Student: How does a small binder hold on to a surface where arginines and polar side chains surround only modest hydrophobic patches? The target is a metalloregulator ArsR/SmtB family transcription factor from Saccharibacter.

Its sequence is: MMAETKQELLCHKVPVTEEQCRSLADEMRVLAQPQRLMILLLLRQQRCMVADIERLTGITQPMLSQYLGQLRRAELVVSERVGRKIFYRLAQTITAQKAQDLLAILVPETSLDSASDEEKSASSEEWPSYGHGAMFAQLL

The starting minibinder, 68 residues long, is: GDDDDDDEDFLEELYYQAFDFVKGAKKQIKSGDYDKEEAYEILEELFEDFFEDPKPKKLLKKFMKLLS

Modelled complex:
């Protein structure tokens, strides 16, 4: 019995199970929320104390702690004690790596905070300067 | 001392984080904008990595009473 058409052949089976799709949808649902995205993109750059996350994102309590908890339960972030301080950072799990890979596609990293400095050093001033003012607006 | 001072400062940091959360959560629970059970979950999660020391656990219990 040969396939009647190419469409029939392509519809013989879905290459994944419903459980796999449910798991994927759950992972994507964690990312489908603006404030959680802001936190993840901030932490992509650097680990932060809660006060810094609040200041830099504008997310206030109680929702900030709720979003961090949701991200922790999803294994995307962890809290850690460093001496007398508590920091949040990206987790080093497979789930977190997948999320960061997706975010890298959707929100490509810019070099605005790289220590390499688009400003380059003063020692070799190319006039084109810094790639551009919009990304270097701090000084200007 | 040394380690004791760090532990005291750490507890203070944990206290302020929990206090800030509870203050906001109580207001929103009262207005119906936040689920009390979720607030208990979040509060417990703030402390759970530190339960090896009894002081964080005792502090958690105080904040749980404030939410109730």
């Amino acid at each position: 019995m040969m396939a009647e058409t190419k469409q029939e052949l392509l519809c013989h089976k879905v290459p994944v199970t419903e459980e796999q799709c449910r798991s994927l949808a759950d992972e994507m649902r964690v990312l489908a929320q603006p404030q959680r995205l802001m936190i993840l993109l901030l932490l992509r750059q650097q680990r932060c104390m809660v006060a810094d996350i609040e200041r830099l994102t504008g997310i206030t309590q109680p929702m900030l702690s709720q979003y961090l908890g949701q991200l922790r339960r999803a294994e995307l972030v962890v809290s850690e004690r460093v001496g007398r301080k508590i920091f949040y950072r990206l987790a080093q799990t497979i789930t977190a790596q997948k999320a960061q890979d997706l975010l890298a596609i959707l929100v490509p990293e810019t070099s605005l905070d790289s220590a390499s400095d688009e400003e380059k050093s003063a020692s070799s001033e190319e006039w084109p300067s810094y790639g551009h003012g919009a990304m270097f607006a701090q000084l200007l | 001392g040394d380690d004791d001072d760090d532990d005291e400062d750490f507890l203070e940091e944990l206290y302020y984080q929990a206090f800030d959360f509870v203050k906001g959560a109580k207001k929103q629970i009262k207005s119906g904008d936040y689920d009390k059970e979720e607030a208990y979950e979040i509060l417990e999660e703030l402390f759970e990595d530190f339960f090896e020391d009894p002081k964080p656990k005792k502090l958690l219990k105080k904040f749980m009473k404030l939410l109730s």

Tutor: It has to reconcile charge with shape, because burying polar groups is costly unless they find partners. We compare each variant with the template, meaning the best design so far. Every structure and outcome here reflects a computed view of the interface, not a laboratory measurement.

Student: What does the binder mutation Y34R do?

Tutor: Predicted affinity decreases sharply. Y34, in a binder loop, rests against target M63 and Q66 and hydrogen bonds to Q66. With arginine, the binder cannot be placed reliably. Perhaps a flexible, charged chain is a poor substitute for a ring that offers both a flat surface and a hydroxyl.

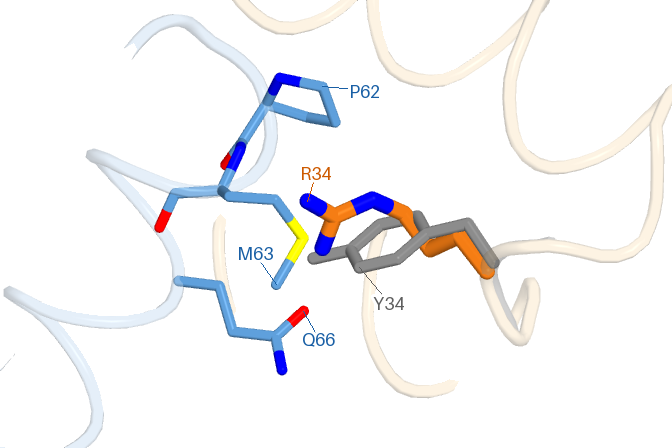
Y34R is laid onto the earlier design's pose near target P62, M63 and Q66, with the old side chain gray, the new one orange and target residues blue. These views use one predicted model apiece and draw its polar contacts as dashes; a bond that most other predictions lack is treated as absent in the text.

Student: What about E13Y/A25K/L46A?

Tutor: That variant ranks far worse. In the template's first helix, E13 contacts target I86 and A25 contacts target P62, while L46 in the second helix grazes target S65 and Y88. No dependable complex emerges for the variant, so I cannot trace the damage to any one mutation.

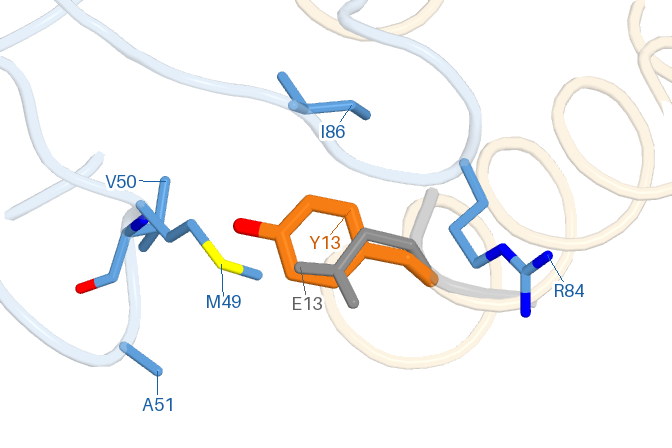
E13Y is laid onto the earlier design's pose near target V50, R84 and I86.

Student: And S31A alone?

Tutor: It ranks better and becomes the template. Neither serine nor alanine here touches the target consistently, so the contacts do not explain the gain. Alanine generally favors helices and might steady the binder's first helix.

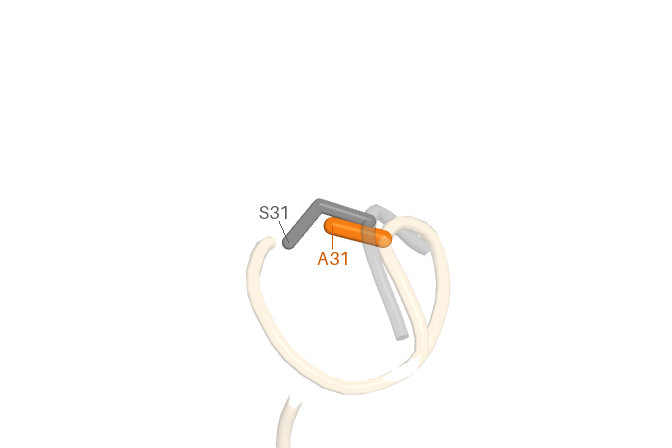
S31A is shown with no target residue close enough to be drawn.

Student: How does F10M/E48R fare?

Tutor: It is predicted to be very damaging. Binder F10 lies against target R81, R84 and I86, and binder E48 forms a salt bridge with target R72. The variant has no trustworthy placement. Losing the ring could hurt, as could putting a positive charge beside an arginine, but this pair cannot separate the two.

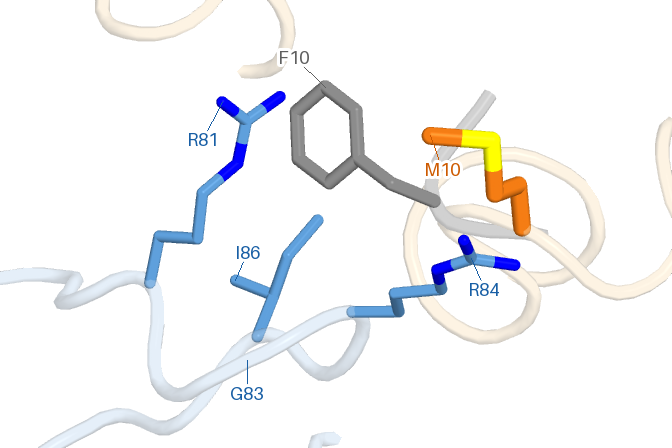
F10M is shown with target R81, G83, R84 and I86.

Student: What happens with E38I?

Tutor: It is predicted to be tolerated, with no real gain, so the template stays. Both side chains, on the second helix, only brush target Q66. Elsewhere, binder Y34 gains contact with target P62, but binder E41 loses its salt bridge to target R73, and binder D20 approaches the like charge of target E54. These shifts may offset one another.

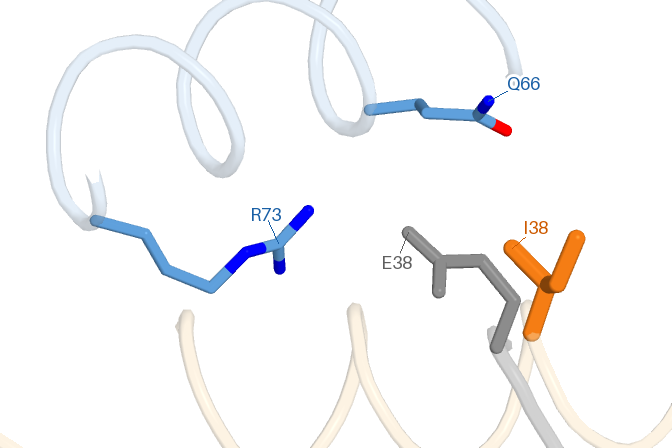
E38I is shown with target Q66 and R73.

Student: Suppose the variant is Y34Q/E41Y/E45W?

Tutor: Expect a large reduction in affinity. In the template, Y34 hydrogen bonds to target Q66, while E41 and E45 both pair with target R73. The variant removes that tyrosine and both charges, and its position on the target is uncertain. Any of these losses, or the added bulk, could be responsible.

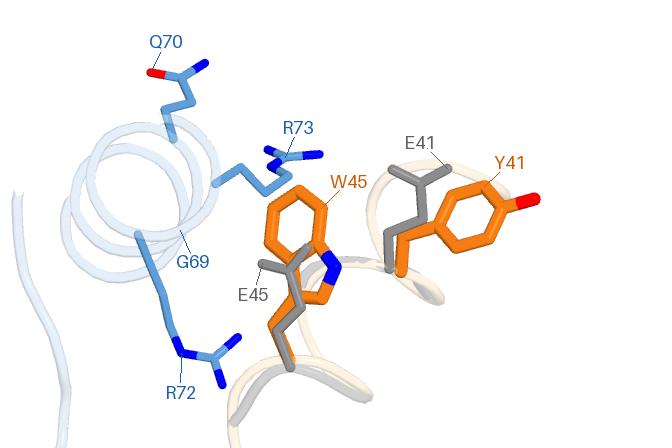
E45W and E41Y are laid onto the earlier design's pose near target G69, R72 and R73.

Student: What does I42T do?

Tutor: Predicted affinity increases, and the mutation is carried forward. Threonine keeps isoleucine's contacts with target S65 and Q66. Binder E45 now also reaches target G69 and forms a salt bridge with target R72, while binder Y34 picks up target P62. A smaller, more polar side chain plausibly suits this polar patch and lets the second helix settle against it.

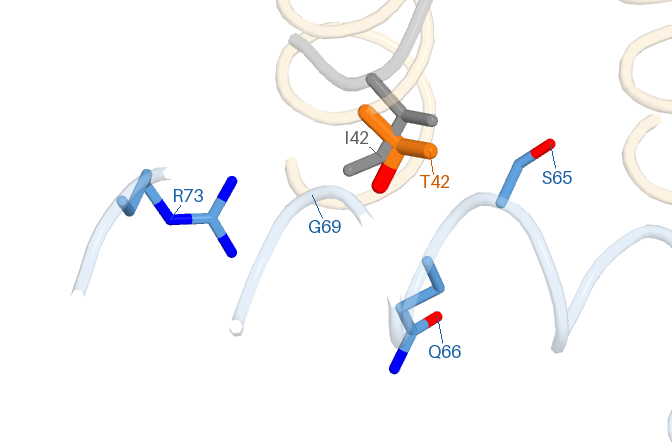
I42T is shown with target S65, Q66, G69 and R73.

Student: How about Q17N/E48D/D49Y?

Tutor: It ranks far worse. Binder D49, in a loop, makes a salt bridge to target R72 and hydrogen bonds to target S79, including its backbone. Tyrosine trades these for contact with target V78. The shorter binder residues N17 and D48 only skim target V50 and R72 respectively, and binder E45 also loses its bridge to R72. Dismantling that polar network is a likely cause, though no mutation is isolated.

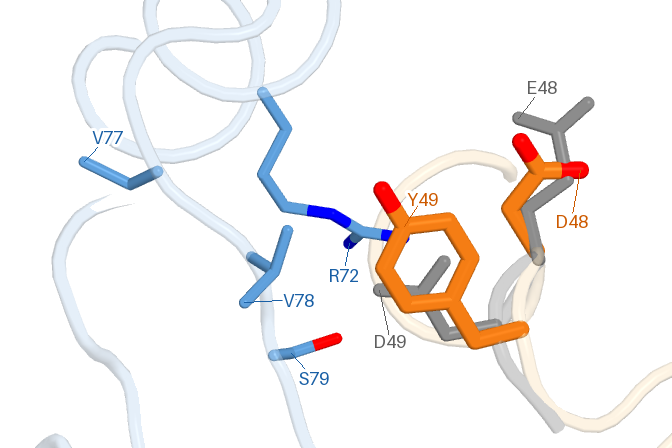
D49Y and E48D are shown with target R72, V78 and S79.

Student: And L14A/Y34W/E48N?

Tutor: This combination is predicted to be severely harmful. The template's L14 touches target I86, its Y34 meets target P62 and Q66, and its E48 pairs with target R72. The variant shrinks the first, enlarges the second and neutralizes the third. It yields no reliable arrangement, so the blame remains unassigned.

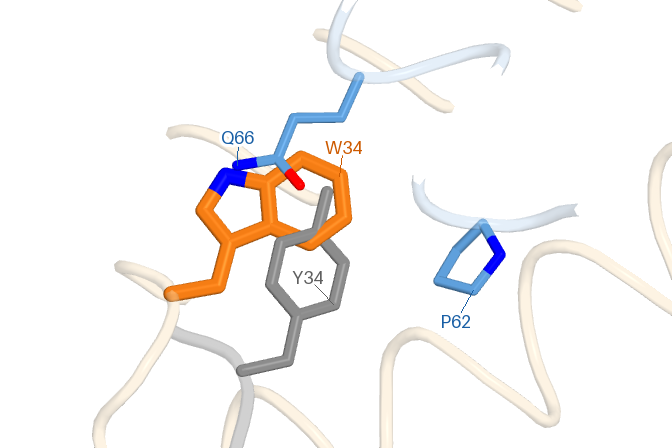
Y34W is shown with target P62 and Q66.

Student: What comes of D20N/F50H?

Tutor: Predicted affinity decreases. Binder F50 spreads from its loop across target strand residues S79, E80, R81 and I86. Histidine hydrogen bonds to S79 and still touches E80, but gives up R81 and I86. Binder N20 makes fuller contact with target Q61 than aspartate does. My inference is that the added polar contacts do not repay the lost phenylalanine packing, although D20N may contribute.

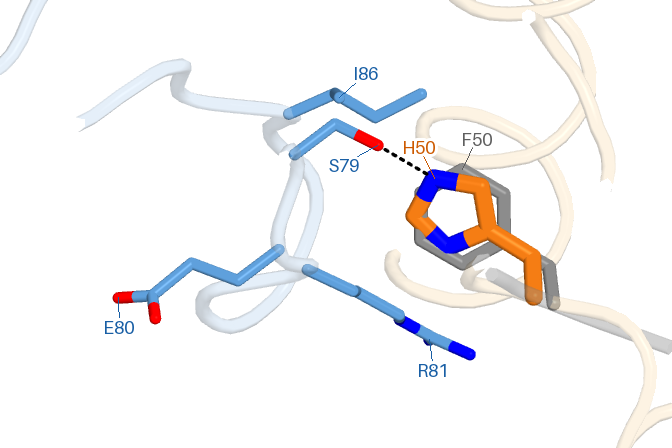
F50H is shown with target S79, E80, R81 and I86.

Student: Where does D6W/E41K land?

Tutor: It ranks worse. Binder D6 has a backbone hydrogen bond with target R81 and touches target G83 and R84, whereas tryptophan merely grazes R81. At binder position 41, lysine replaces a salt bridge to target R73 with neighboring positive charges. Binder E45 also loses its bridge to target R72. Either mutation could weaken the fit to this basic surface.

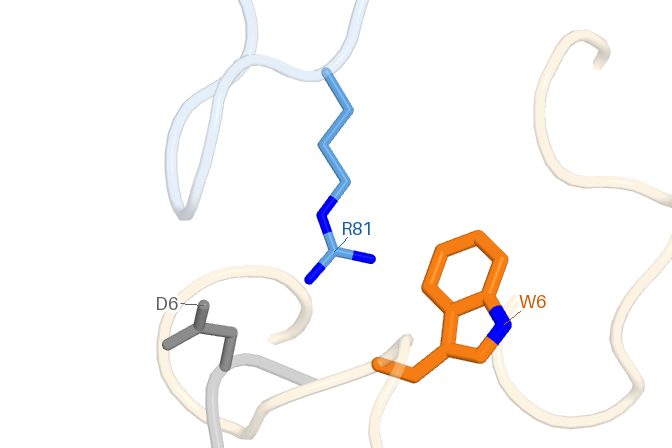
D6W is shown near target R81, with the old binder laid onto the new pose.

Student: What about D6E/D9E/E48A?

Tutor: Together they are expected to enhance affinity, and all three enter the template. Binder E6 keeps the backbone hydrogen bond with target R81, though it leaves R84, and binder E9 preserves the salt bridge to target R84. Binder A48 gives up the bridge to target R72, while binder D49 gains contact with target S79. These contacts do not clearly explain the gain, but the charge at binder position 48 is evidently dispensable here.

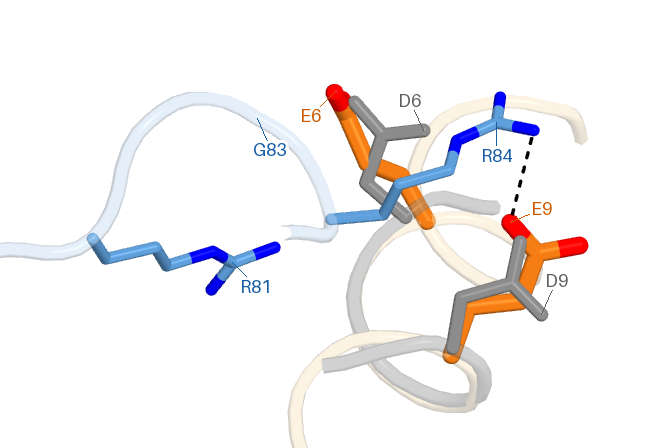
D6E and D9E are shown with target R81, G83 and R84.

Student: How does G24A/E38V compare?

Tutor: The pair is predicted to be advantageous and is kept. Binder G24, in the first helix, hardly reaches target P62, whereas alanine sits against both Q61 and P62. Binder V38 retains contact with target Q66, and binder A48 now leans on target R72. Alanine's methyl may fill a small gap and stiffen the helix, but the credit belongs to the pair.

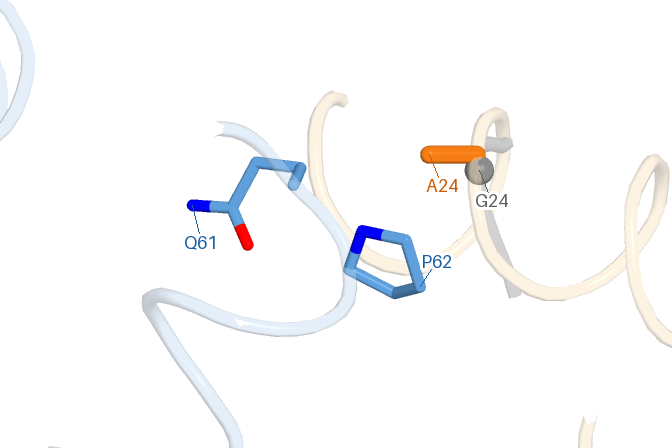
G24A is shown with target Q61 and P62.

Student: What does Q17H do?

Tutor: It ranks about the same, so the template keeps glutamine. Both residues touch target V50. Glutamine hydrogen bonds to target Y88, while histidine rests against that ring and hydrogen bonds to target S65 instead. It looks like an even exchange.

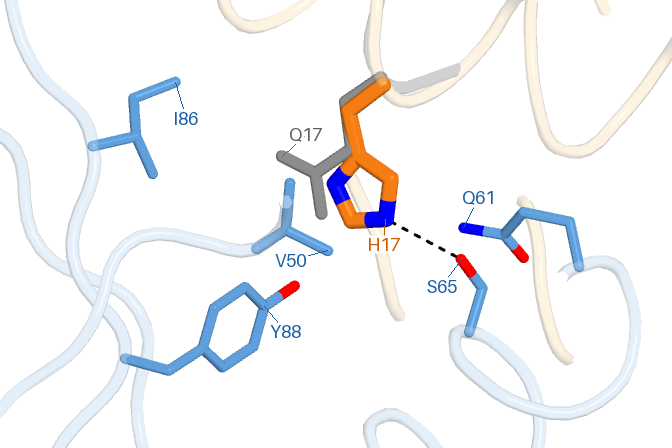
Q17H is shown with target V50, S65 and Y88.

Student: And in the combination G1S/Q17H/E45D?

Tutor: Predicted affinity is essentially unchanged, and none of these is adopted. Binder position 1 has no lasting target contact either way, and H17 repeats its exchange. Binder D45 still touches target G69 and pairs with target R73, but loses the bridge to R72, from which binder A48 also withdraws. The shorter acid seems sufficient in this setting.

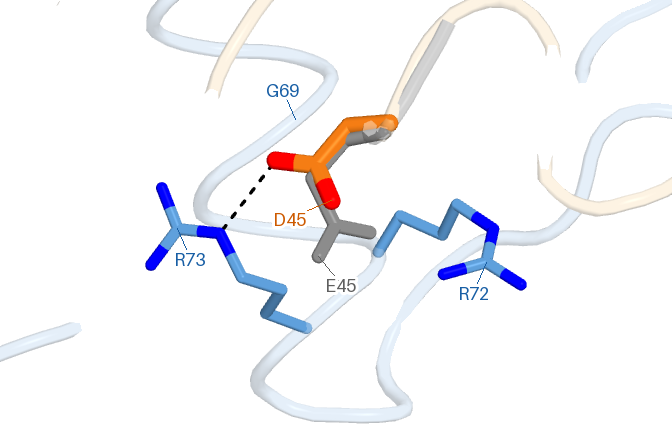
E45D is shown with target G69, R72 and R73.

Student: What about F10M by itself?

Tutor: Predicted affinity decreases steeply. Methionine still touches target R81 and I86 but loses R84. Binder E6 also parts from target G83, and binder F50 from target E80 and R81. The broad, rigid ring appears to organize this whole end of the interface. F10M could therefore account for the earlier F10M/E48R result, although that does not clear E48R.

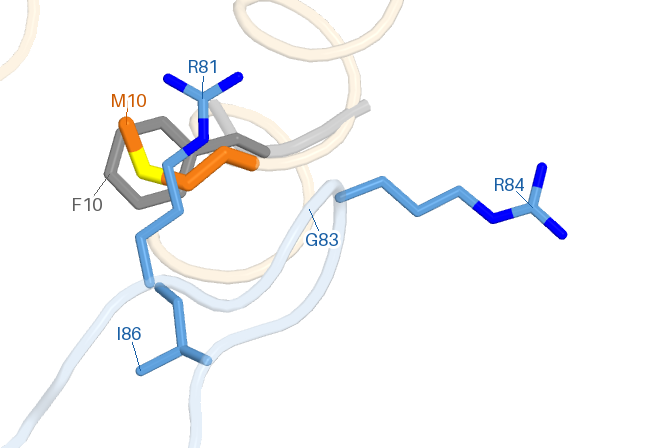
F10M is shown with target R81, G83, R84 and I86.

Student: How does L46I fare?

Tutor: It is predicted to be harmless but no better, so leucine stays. Isoleucine makes fuller contact with target S65, which leucine only brushes, and binder Q17 gains a hydrogen bond to the same serine. Extra contacts do not necessarily improve a design.

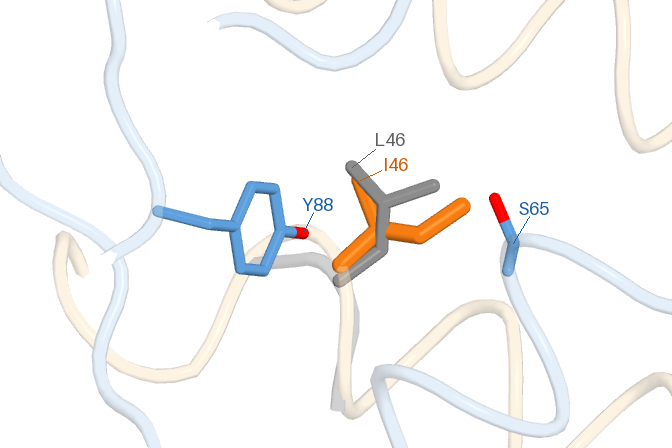
L46I is shown with target S65 and Y88.

Student: Which design is best overall?

Tutor: The template carrying D6E/D9E/G24A/S31A/E38V/I42T/E48A. It ranks far better than the start, and its interface is predicted with confidence.

Its sequence is: GDDDDEDEEFLEELYYQAFDFVKAAKKQIKAGDYDKEVAYETLEELFADFFEDPKPKKLLKKFMKLLS

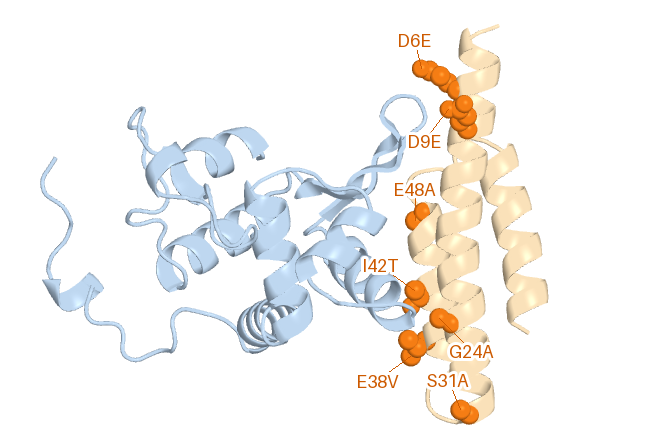
The whole final complex is shown with the target pale blue, the binder pale orange and side chains that differ from the start as orange spheres.

Student: So what does this target want from a binder?

Tutor: The predictions favor aromatic anchors with acidic residues nearby. Binder F10 and F50 cover target R81 and I86, with binder E13 and L14 adding contact to I86. Binder Y34 covers target P62 and M63 and hydrogen bonds to Q66. Single mutations make the strongest case for keeping F10 and Y34, while the case for F50 comes from a combination.

For the target's arginines, the favored design offers D7 to R81, E9 to R84, E45 to R72 and R73, and D49 to R72, with D49 also hydrogen bonding to target S79. Along the target stretch from Q61 to Q66, the predictions favor compact binder side chains: threonine at 42, and alanine at 24 together with valine at 38. Alanine at binder position 31 helps without steady contact, and positions 17 and 46 accept histidine and isoleucine.

They argue against replacing the anchor rings with flexible chains. Variants that put positive or bulky aromatic residues in place of the arginine-facing acids also rank worse, though always with several mutations at once. Not every acid is needed, as alanine at binder position 48 shows.